Reading mutations in a nanobody against a Serratia helix-turn-helix protein

The target is a helix-turn-helix domain-containing protein from Serratia, possibly one domain of it: MNTFRCCINQLAKERGITIKQIAQRIGVSRSTAVRMMNSDALSQSGRQMFAIAVGVTLKDINEICRMIDEMEGDFKKGDNHGH

The starting nanobody, numbered sequentially along its chain, is: QVQLVQSGGGLVQAGGSLRLSCAASVRSFSFMDLGWYRQAPGKQRELVADISYLGRTNYADSGKGRFTISRDNAKNTVYLQMNRLKPEDTAVYYCHAVNAFNPSSSAWGQGTQVTVSS

In silico complex, binder last:
Amino acid sequence: MNTFRCCINQLAKERGITIKQIAQRIGVSRSTAVRMMNSDALSQSGRQMFAIAVGVTLKDINEICRMIDEMEGDFKKGDNHGH
Amino acid sequence: QVQLVQSGGGLVQAGGSLRLSCAASVRSFSFMDLGWYRQAPGKQRELVADISYLGRTNYADSGKGRFTISRDNAKNTVYLQMNRLKPEDTAVYYCHAVNAFNPSSSAWGQGTQVTVSS
Repeated sequence: MNTFRCCINQLAKERGITIKQIAQRIGVSRSTAVRMMNSDALSQSGRQMFAIAVGVTLKDINEICRMIDEMEGDFKKGDNHGH
Repeated sequence: QVQLVQSGGGLVQAGGSLRLSCAASVRSFSFMDLGWYRQAPGKQRELVADISYLGRTNYADSGKGRFTISRDNAKNTVYLQMNRLKPEDTAVYYCHAVNAFNPSSSAWGQGTQVTVSS
């Protein structure tokens, strides 16, 4: 599961924003936006571009991603730290 | 584990009211989508109402106008207020919690019997 992609997908869904619109707002192609969303190594500046595109702060993104990981741990009996 | 503990069911006369409660044992309750389902004997489990983590509600036609779903994030609790109950509302009611950001992660409550006598 890619936590950042899950975060952006849900925020966009709630705001009625398509991936095409996100890409347009960031200034990249749709395929480039999808690739960035799926990256495990997207920089903080890259994450900031997506935050602006969906209408939240970078702090919001980072907090939601942290909570998504915590929730997954709660559902999986604490296996989240299995590495 | 996400644990959902239900309360508030029972026997009531037609026309009466009940309030179902479902409490969660997690810190992340405010990021969950919550729902109430019911299952009568010999029938499939069906959605009654749901409420998103942002507070958006949705109701099945069978209870629309009579049932109200609500949430209290401070108490980690979701409620179903059921008014003007009918015998056909007789069922086991289940609460359901879903990680709003990963719907494959979910949990069910233990179920509570609601019986509506005519």

However plausible they look, all structures and binding effects here are computed predictions, not measurements.

Can the binder mutation P103K, in CDR3, be regarded as beneficial for engaging the target?

Result: Yes, it is predicted to be beneficial. P103 has no steady target contact, and K103 only grazes target Q10. Elsewhere, binder M32 gains contact with target M71, while binder Q1 loses target K77. So light a touch hardly explains the gain, though removing a rigid proline may let the loop settle better. This mutant becomes the current lead.

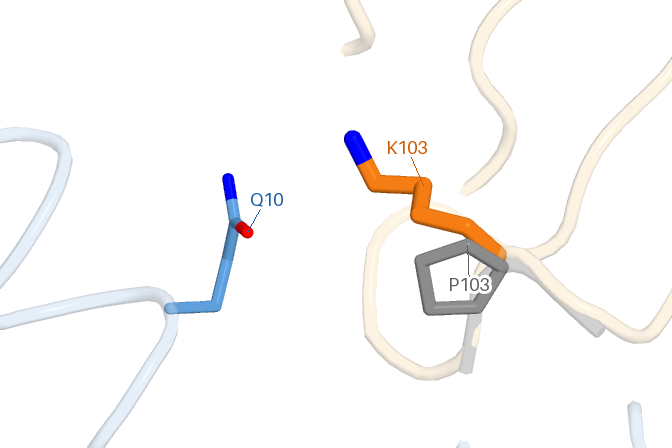
P103K beside target Q10, with the old side chain gray, the new one orange and target residues blue. Dashes in these pictures mark polar contacts in a single prediction; the discussion ignores those that don't recur across predictions.

Where does the CDR3 mutant N99F stand relative to the current lead?

Result: Far behind in predicted binding. N99 lies against M71 and F75 on a target helix and hydrogen-bonds to E72 between them. With phenylalanine, no reliable complex emerges. The ring cannot supply that hydrogen bond and may be too large for the space.

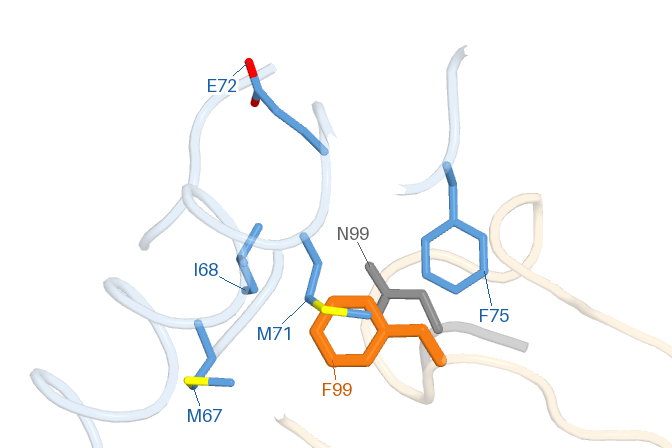
N99F with target M67, I68, M71, E72 and F75.

Would you expect S105Q, also in CDR3, to help the binder engage the target?

Result: No, it is expected to hinder engagement severely. S105 hydrogen-bonds to target E72 and rests against F75, whereas the mutant cannot be placed with confidence. Glutamine can also donate hydrogen bonds, so its extra length is a likely problem.

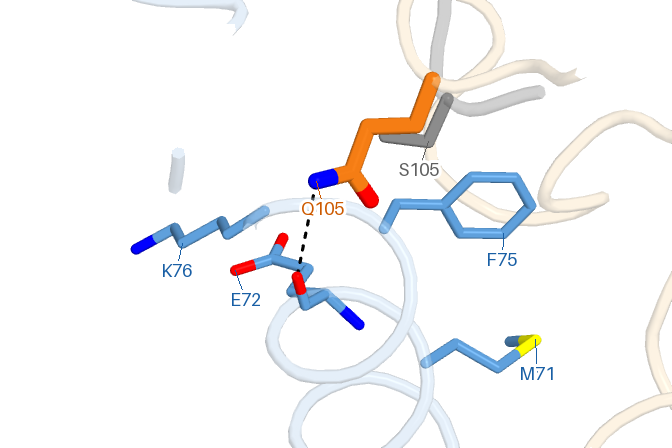
S105Q with target M71, E72, F75 and K76.

Does Y53F, in CDR2, leave predicted binding intact?

Result: No, it impairs it. Y53 only brushes target Q10, L11 and E14, while F53 packs against all three. Binder S28 and S52 gain hydrogen bonds to target D74 and E14, respectively, and binder M32 loses target M71. The added contacts do not explain the decline, but a wholly nonpolar ring may be a poor neighbor for charged E14.

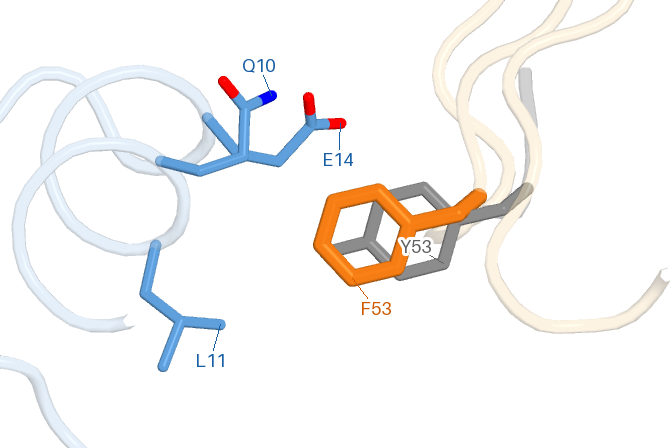
Y53F with target Q10, L11 and E14.

In the model, does the CDR1 mutation F31M tighten or loosen the complex?

Result: Neither; predicted binding is about the same. F31 sits on target M67 and M71, and methionine keeps both while reaching I64. Binder R27 adds a salt bridge to target D74, and binder S28 a hydrogen bond to target E70. This greasy patch seems to accept either hydrophobic side chain. The current lead keeps F31.

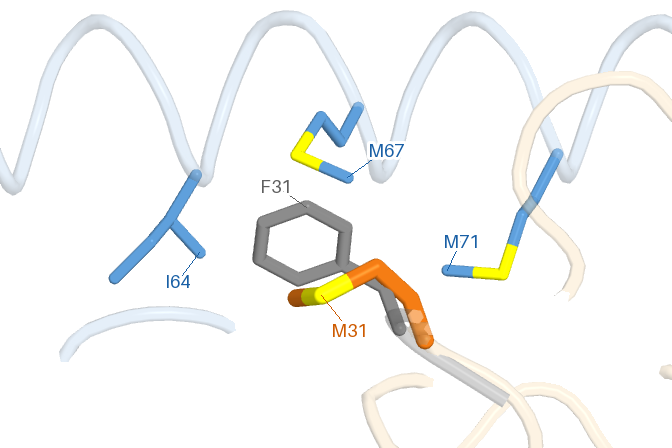
F31M with target I64, M67 and M71.

Can V26Y, in CDR1, be considered beneficial?

Result: No, it is predicted to be strongly detrimental. V26 makes only glancing contact with target D74, yet tyrosine leaves the model without a dependable binding position. The old contact explains little; the large ring might crowd the interface or reshape the loop.

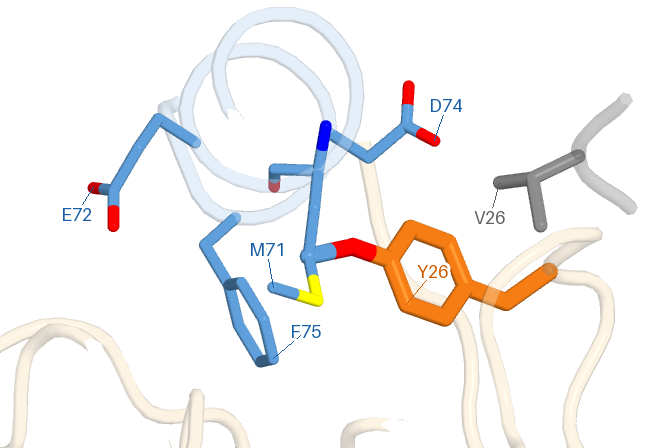
V26Y with target M71, E72, D74 and F75.

How does the CDR3 mutant A107Y compare with the current lead?

Result: It falls far behind in predicted binding. The small methyl group of A107 rests on target F75. Two aromatic rings can pack well together, but this mutant gives no convincing complex, suggesting that tyrosine does not fit here.

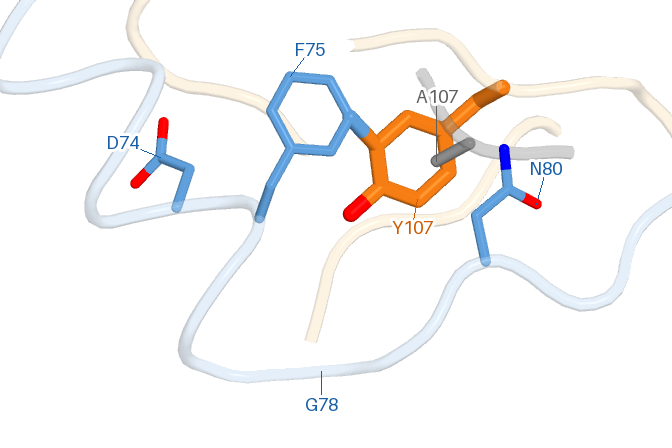
A107Y with target D74, F75, G78 and N80.

Should S105D help this binder engage the target?

Result: No, it should hinder engagement greatly, according to the prediction. No trustworthy arrangement replaces the contacts of S105 with target E72 and F75. Aspartate would put a negative charge where serine donates a hydrogen bond to glutamate. Together with S105Q, this points to a need for a small, neutral donor.

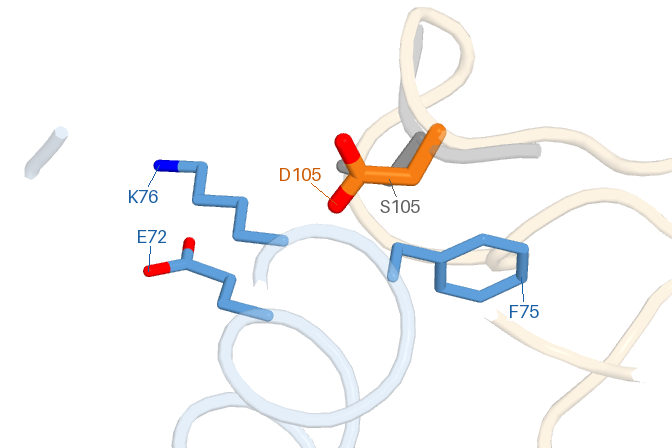
S105D with target E72, F75 and K76.

Does modelled binding survive F101D, in CDR3?

Result: No, it is badly impaired. F101 packs against target C7, Q10, I64 and I68, linking helices far apart in sequence. The aspartate mutant has no reliable placement. A short, charged side chain probably cannot fill this largely hydrophobic site and would be costly to bury.

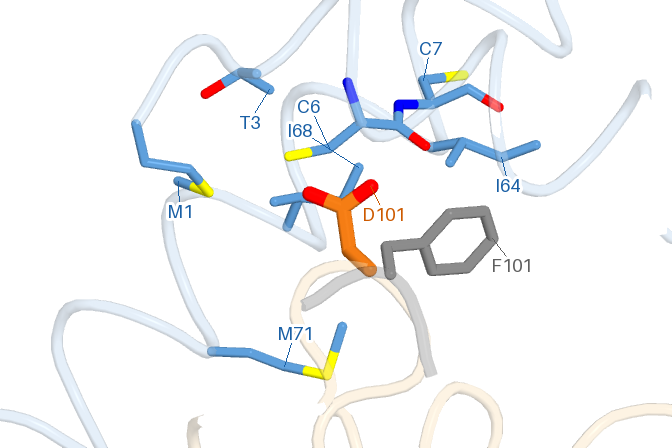
F101D laid onto the earlier design's pose, with target M1, T3, C6, C7, I64, I68 and M71.

Does R27Y, in CDR1, tighten or loosen the computed complex?

Result: It is predicted to loosen it greatly. R27 lies against target E70 and forms a salt bridge with it, while the tyrosine mutant finds no well-defined position. Losing the positive charge opposite this acidic residue is a plausible cause.

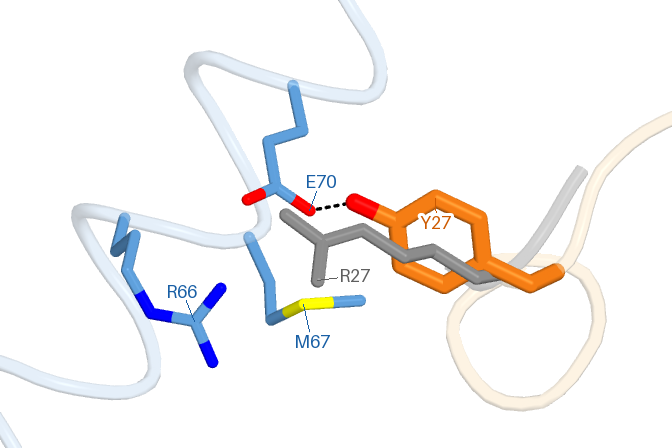
R27Y with target R66, M67 and E70.

Can Y53R be regarded as beneficial for engagement?

Result: Yes, the prediction is that it is beneficial. Tyrosine's faint contacts with target Q10, L11 and E14 give way to a salt bridge between R53 and E14. Alongside Y53F, this suggests that complementing the glutamate's charge matters more here than nonpolar packing. The mutant becomes the current lead, carrying P103K and Y53R.

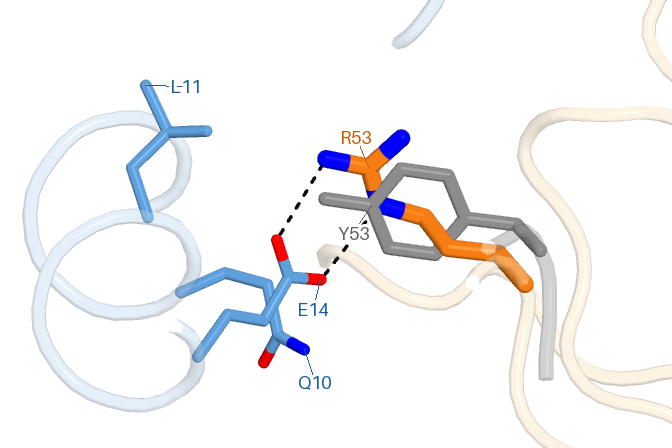
Y53R with target Q10, L11 and E14.

Where does S105D stand when made in this new lead?

Result: Far behind it in predicted binding. S105 still hydrogen-bonds to target E72 and touches F75, and aspartate again yields no credible complex. The new salt bridge in CDR2 apparently cannot make up for losing this serine.

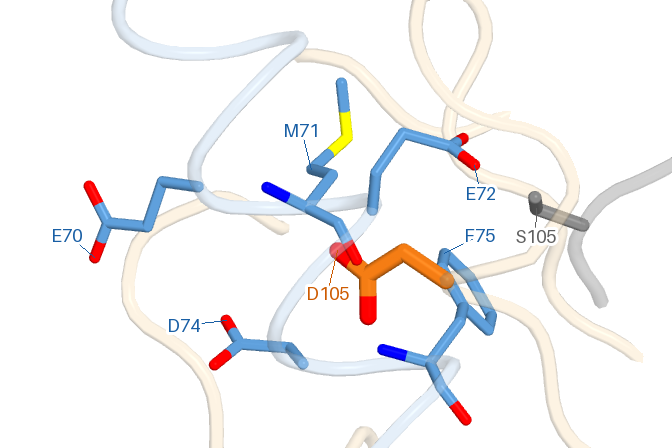
S105D laid onto the earlier design's pose, with target E70, M71, E72, D74 and F75.

Would you expect R27G to help engagement?

Result: No, it is expected to hinder it severely. Glycine removes the side chain that pairs with target E70, and the binder can no longer be positioned reliably. Since both a large and a tiny replacement fare badly, the missing charge is a likelier explanation than size.

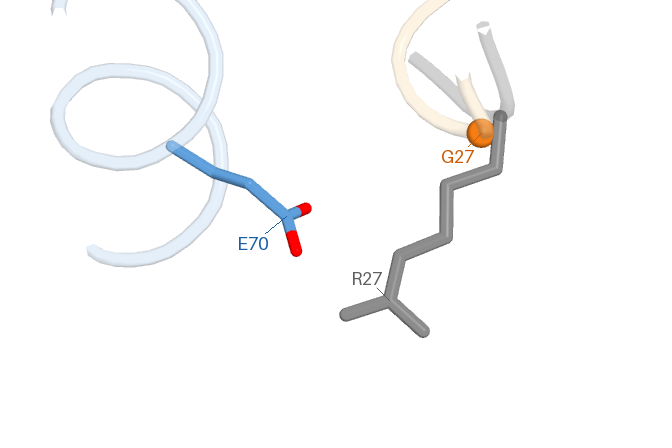
R27G with target E70.

Does S28H, in CDR1, leave predicted binding intact?

Result: Yes, and it improves it. S28 touches target M71; histidine keeps that contact, reaches M67 and hydrogen-bonds to E70. Its ring, both flat and polar, seems suited to this border between methionines and an acid.

Binder R27 also gains a hydrogen bond to the backbone of target E70 and a salt bridge to D74, and binder F31 reaches target I64. Binder N99 and A107 lose their packing against target F75. The current lead now carries P103K, Y53R and S28H.

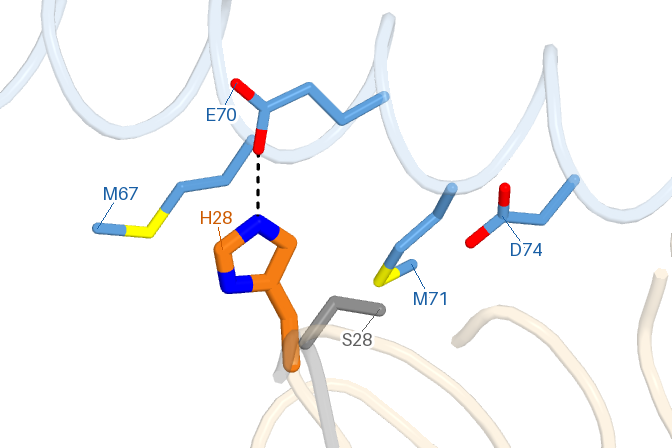
S28H with target M67, E70, M71 and D74.

In the model, does the CDR3 mutation N102D tighten or loosen the complex?

Result: It loosens the modelled complex. N102 touches target E72 and hydrogen-bonds to it. Aspartate still touches E72 and reaches target M1, but it trades the hydrogen bond for a nearby like charge. Binder N99 loses its hydrogen bond to E72 as well. With shape nearly unchanged, repulsion and lost hydrogen bonds are the likely causes.

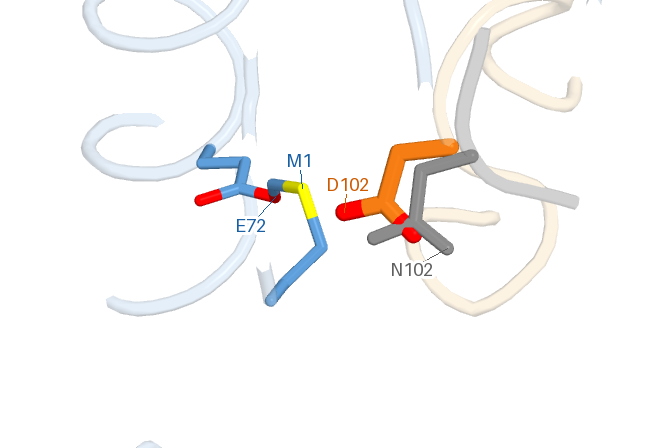
N102D with target M1 and E72.

Can R27I be counted as beneficial?

Result: No, it is predicted to be highly detrimental. R27 now forms salt bridges with target E70 and D74, besides packing against E70 and hydrogen-bonding to its backbone. Isoleucine's side chain can provide none of these polar interactions, and no dependable complex is found.

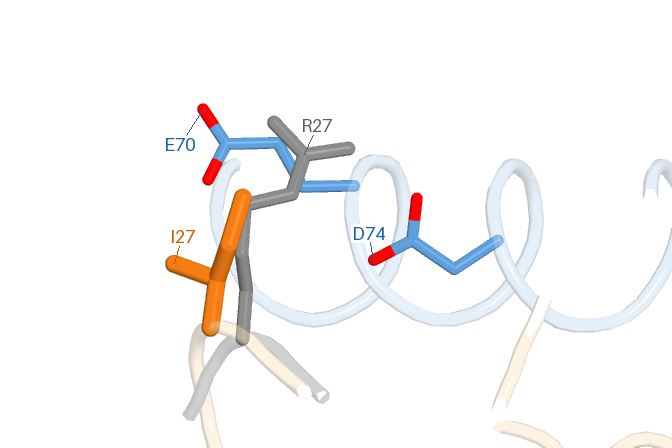
R27I laid onto the earlier design's pose, with target E70 and D74.

Where does R27Y stand relative to the current lead, now that H28 is present?

Result: Far behind in predicted binding. This time the mutant can be placed: Y27 packs against target E70 and D74 and makes a backbone hydrogen bond to D74, while binder N102 gains target M1. Arginine's salt bridges and its hydrogen bond to the E70 backbone are gone, however. Touching these acids seems a poor substitute for matching their charge.

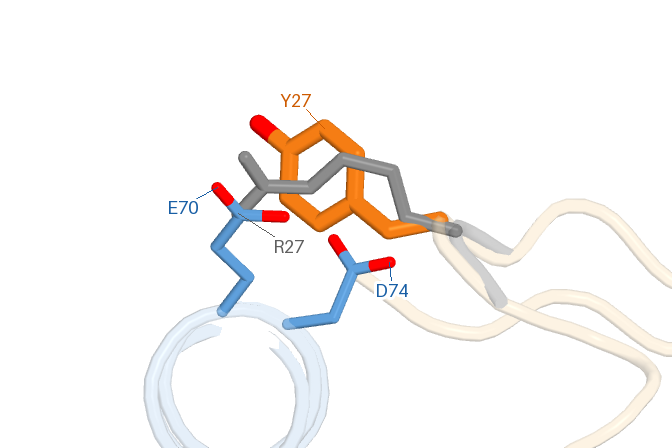
R27Y with target E70 and D74.

Would you expect A107L to help the binder?

Result: No, predicted engagement seems unaffected. A107 by now only skims target F75, whereas leucine packs against F75 and G78. Binder framework residue V2 gains contact with target G78 and a backbone-to-backbone hydrogen bond with D79, but binder R27 loses its bond to the target E70 backbone. These changes may cancel. Leucine appears to fit where tyrosine did not in an earlier lead, and A107 stays.

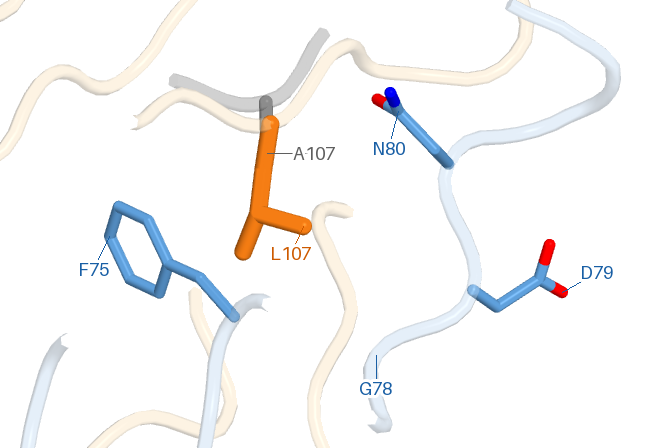
A107L with target F75, G78, D79 and N80.

Does L54Y, in CDR2, leave computed binding intact?

Result: No, it impairs it greatly. Leucine and tyrosine both pack against target E14, so the contacts do not account for the drop. The current lead keeps L54.

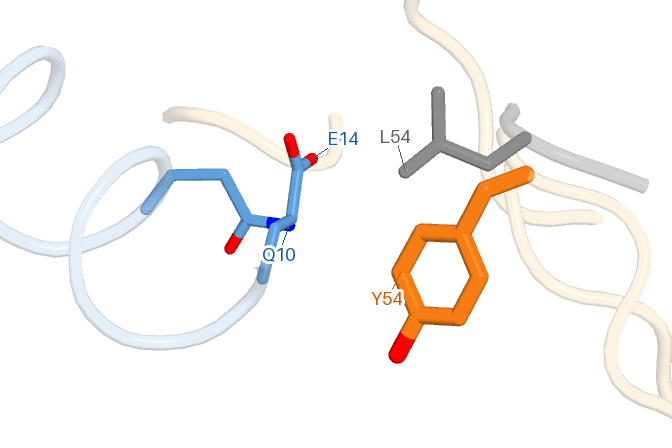
L54Y with target Q10 and E14.

The best design carries S28H, Y53R and P103K. It is predicted to bind far better than the starting nanobody, with a confidently modelled interface: QVQLVQSGGGLVQAGGSLRLSCAASVRHFSFMDLGWYRQAPGKQRELVADISRLGRTNYADSGKGRFTISRDNAKNTVYLQMNRLKPEDTAVYYCHAVNAFNKSSSAWGQGTQVTVSS

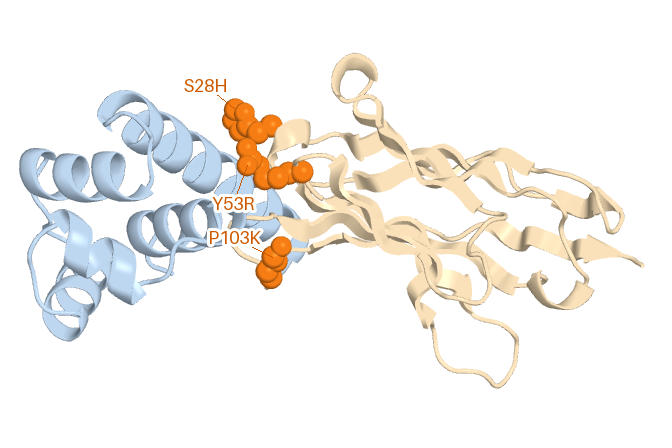
The final complex, with the target pale blue, the binder pale orange and side chains that differ from the start as orange spheres.

The predictions favor a binder that covers the target's hydrophobic helical surface and complements the acids around it. Binder F101 suits the site formed by target C7, Q10, L11, I64 and I68. Binder position 31 accepts phenylalanine or methionine against target I64, M67 and M71, while binder V2 and M32 help cover target F75.

For the acids, the predictions favor binder R27 facing target E70 and D74, binder H28 linking target E70 to the methionines, and binder R53 facing target E14, with L54 kept beside it. Target E72 is best served by compact, neutral hydrogen-bond donors at binder N99, N102 and S105. Lysine is preferred to proline at binder position 103, for unclear reasons, even though it ends up near the like charge of target K13.

The changes to avoid, as modelled, are removing the binder's R27, placing aspartate at 101, 102 or 105, lengthening 105 to glutamine, and introducing phenylalanine at 53 or 99 or tyrosine at 26, 54 or 107. Extra contact alone does not ensure better predicted binding; the side chain also needs the right size and charge for its site.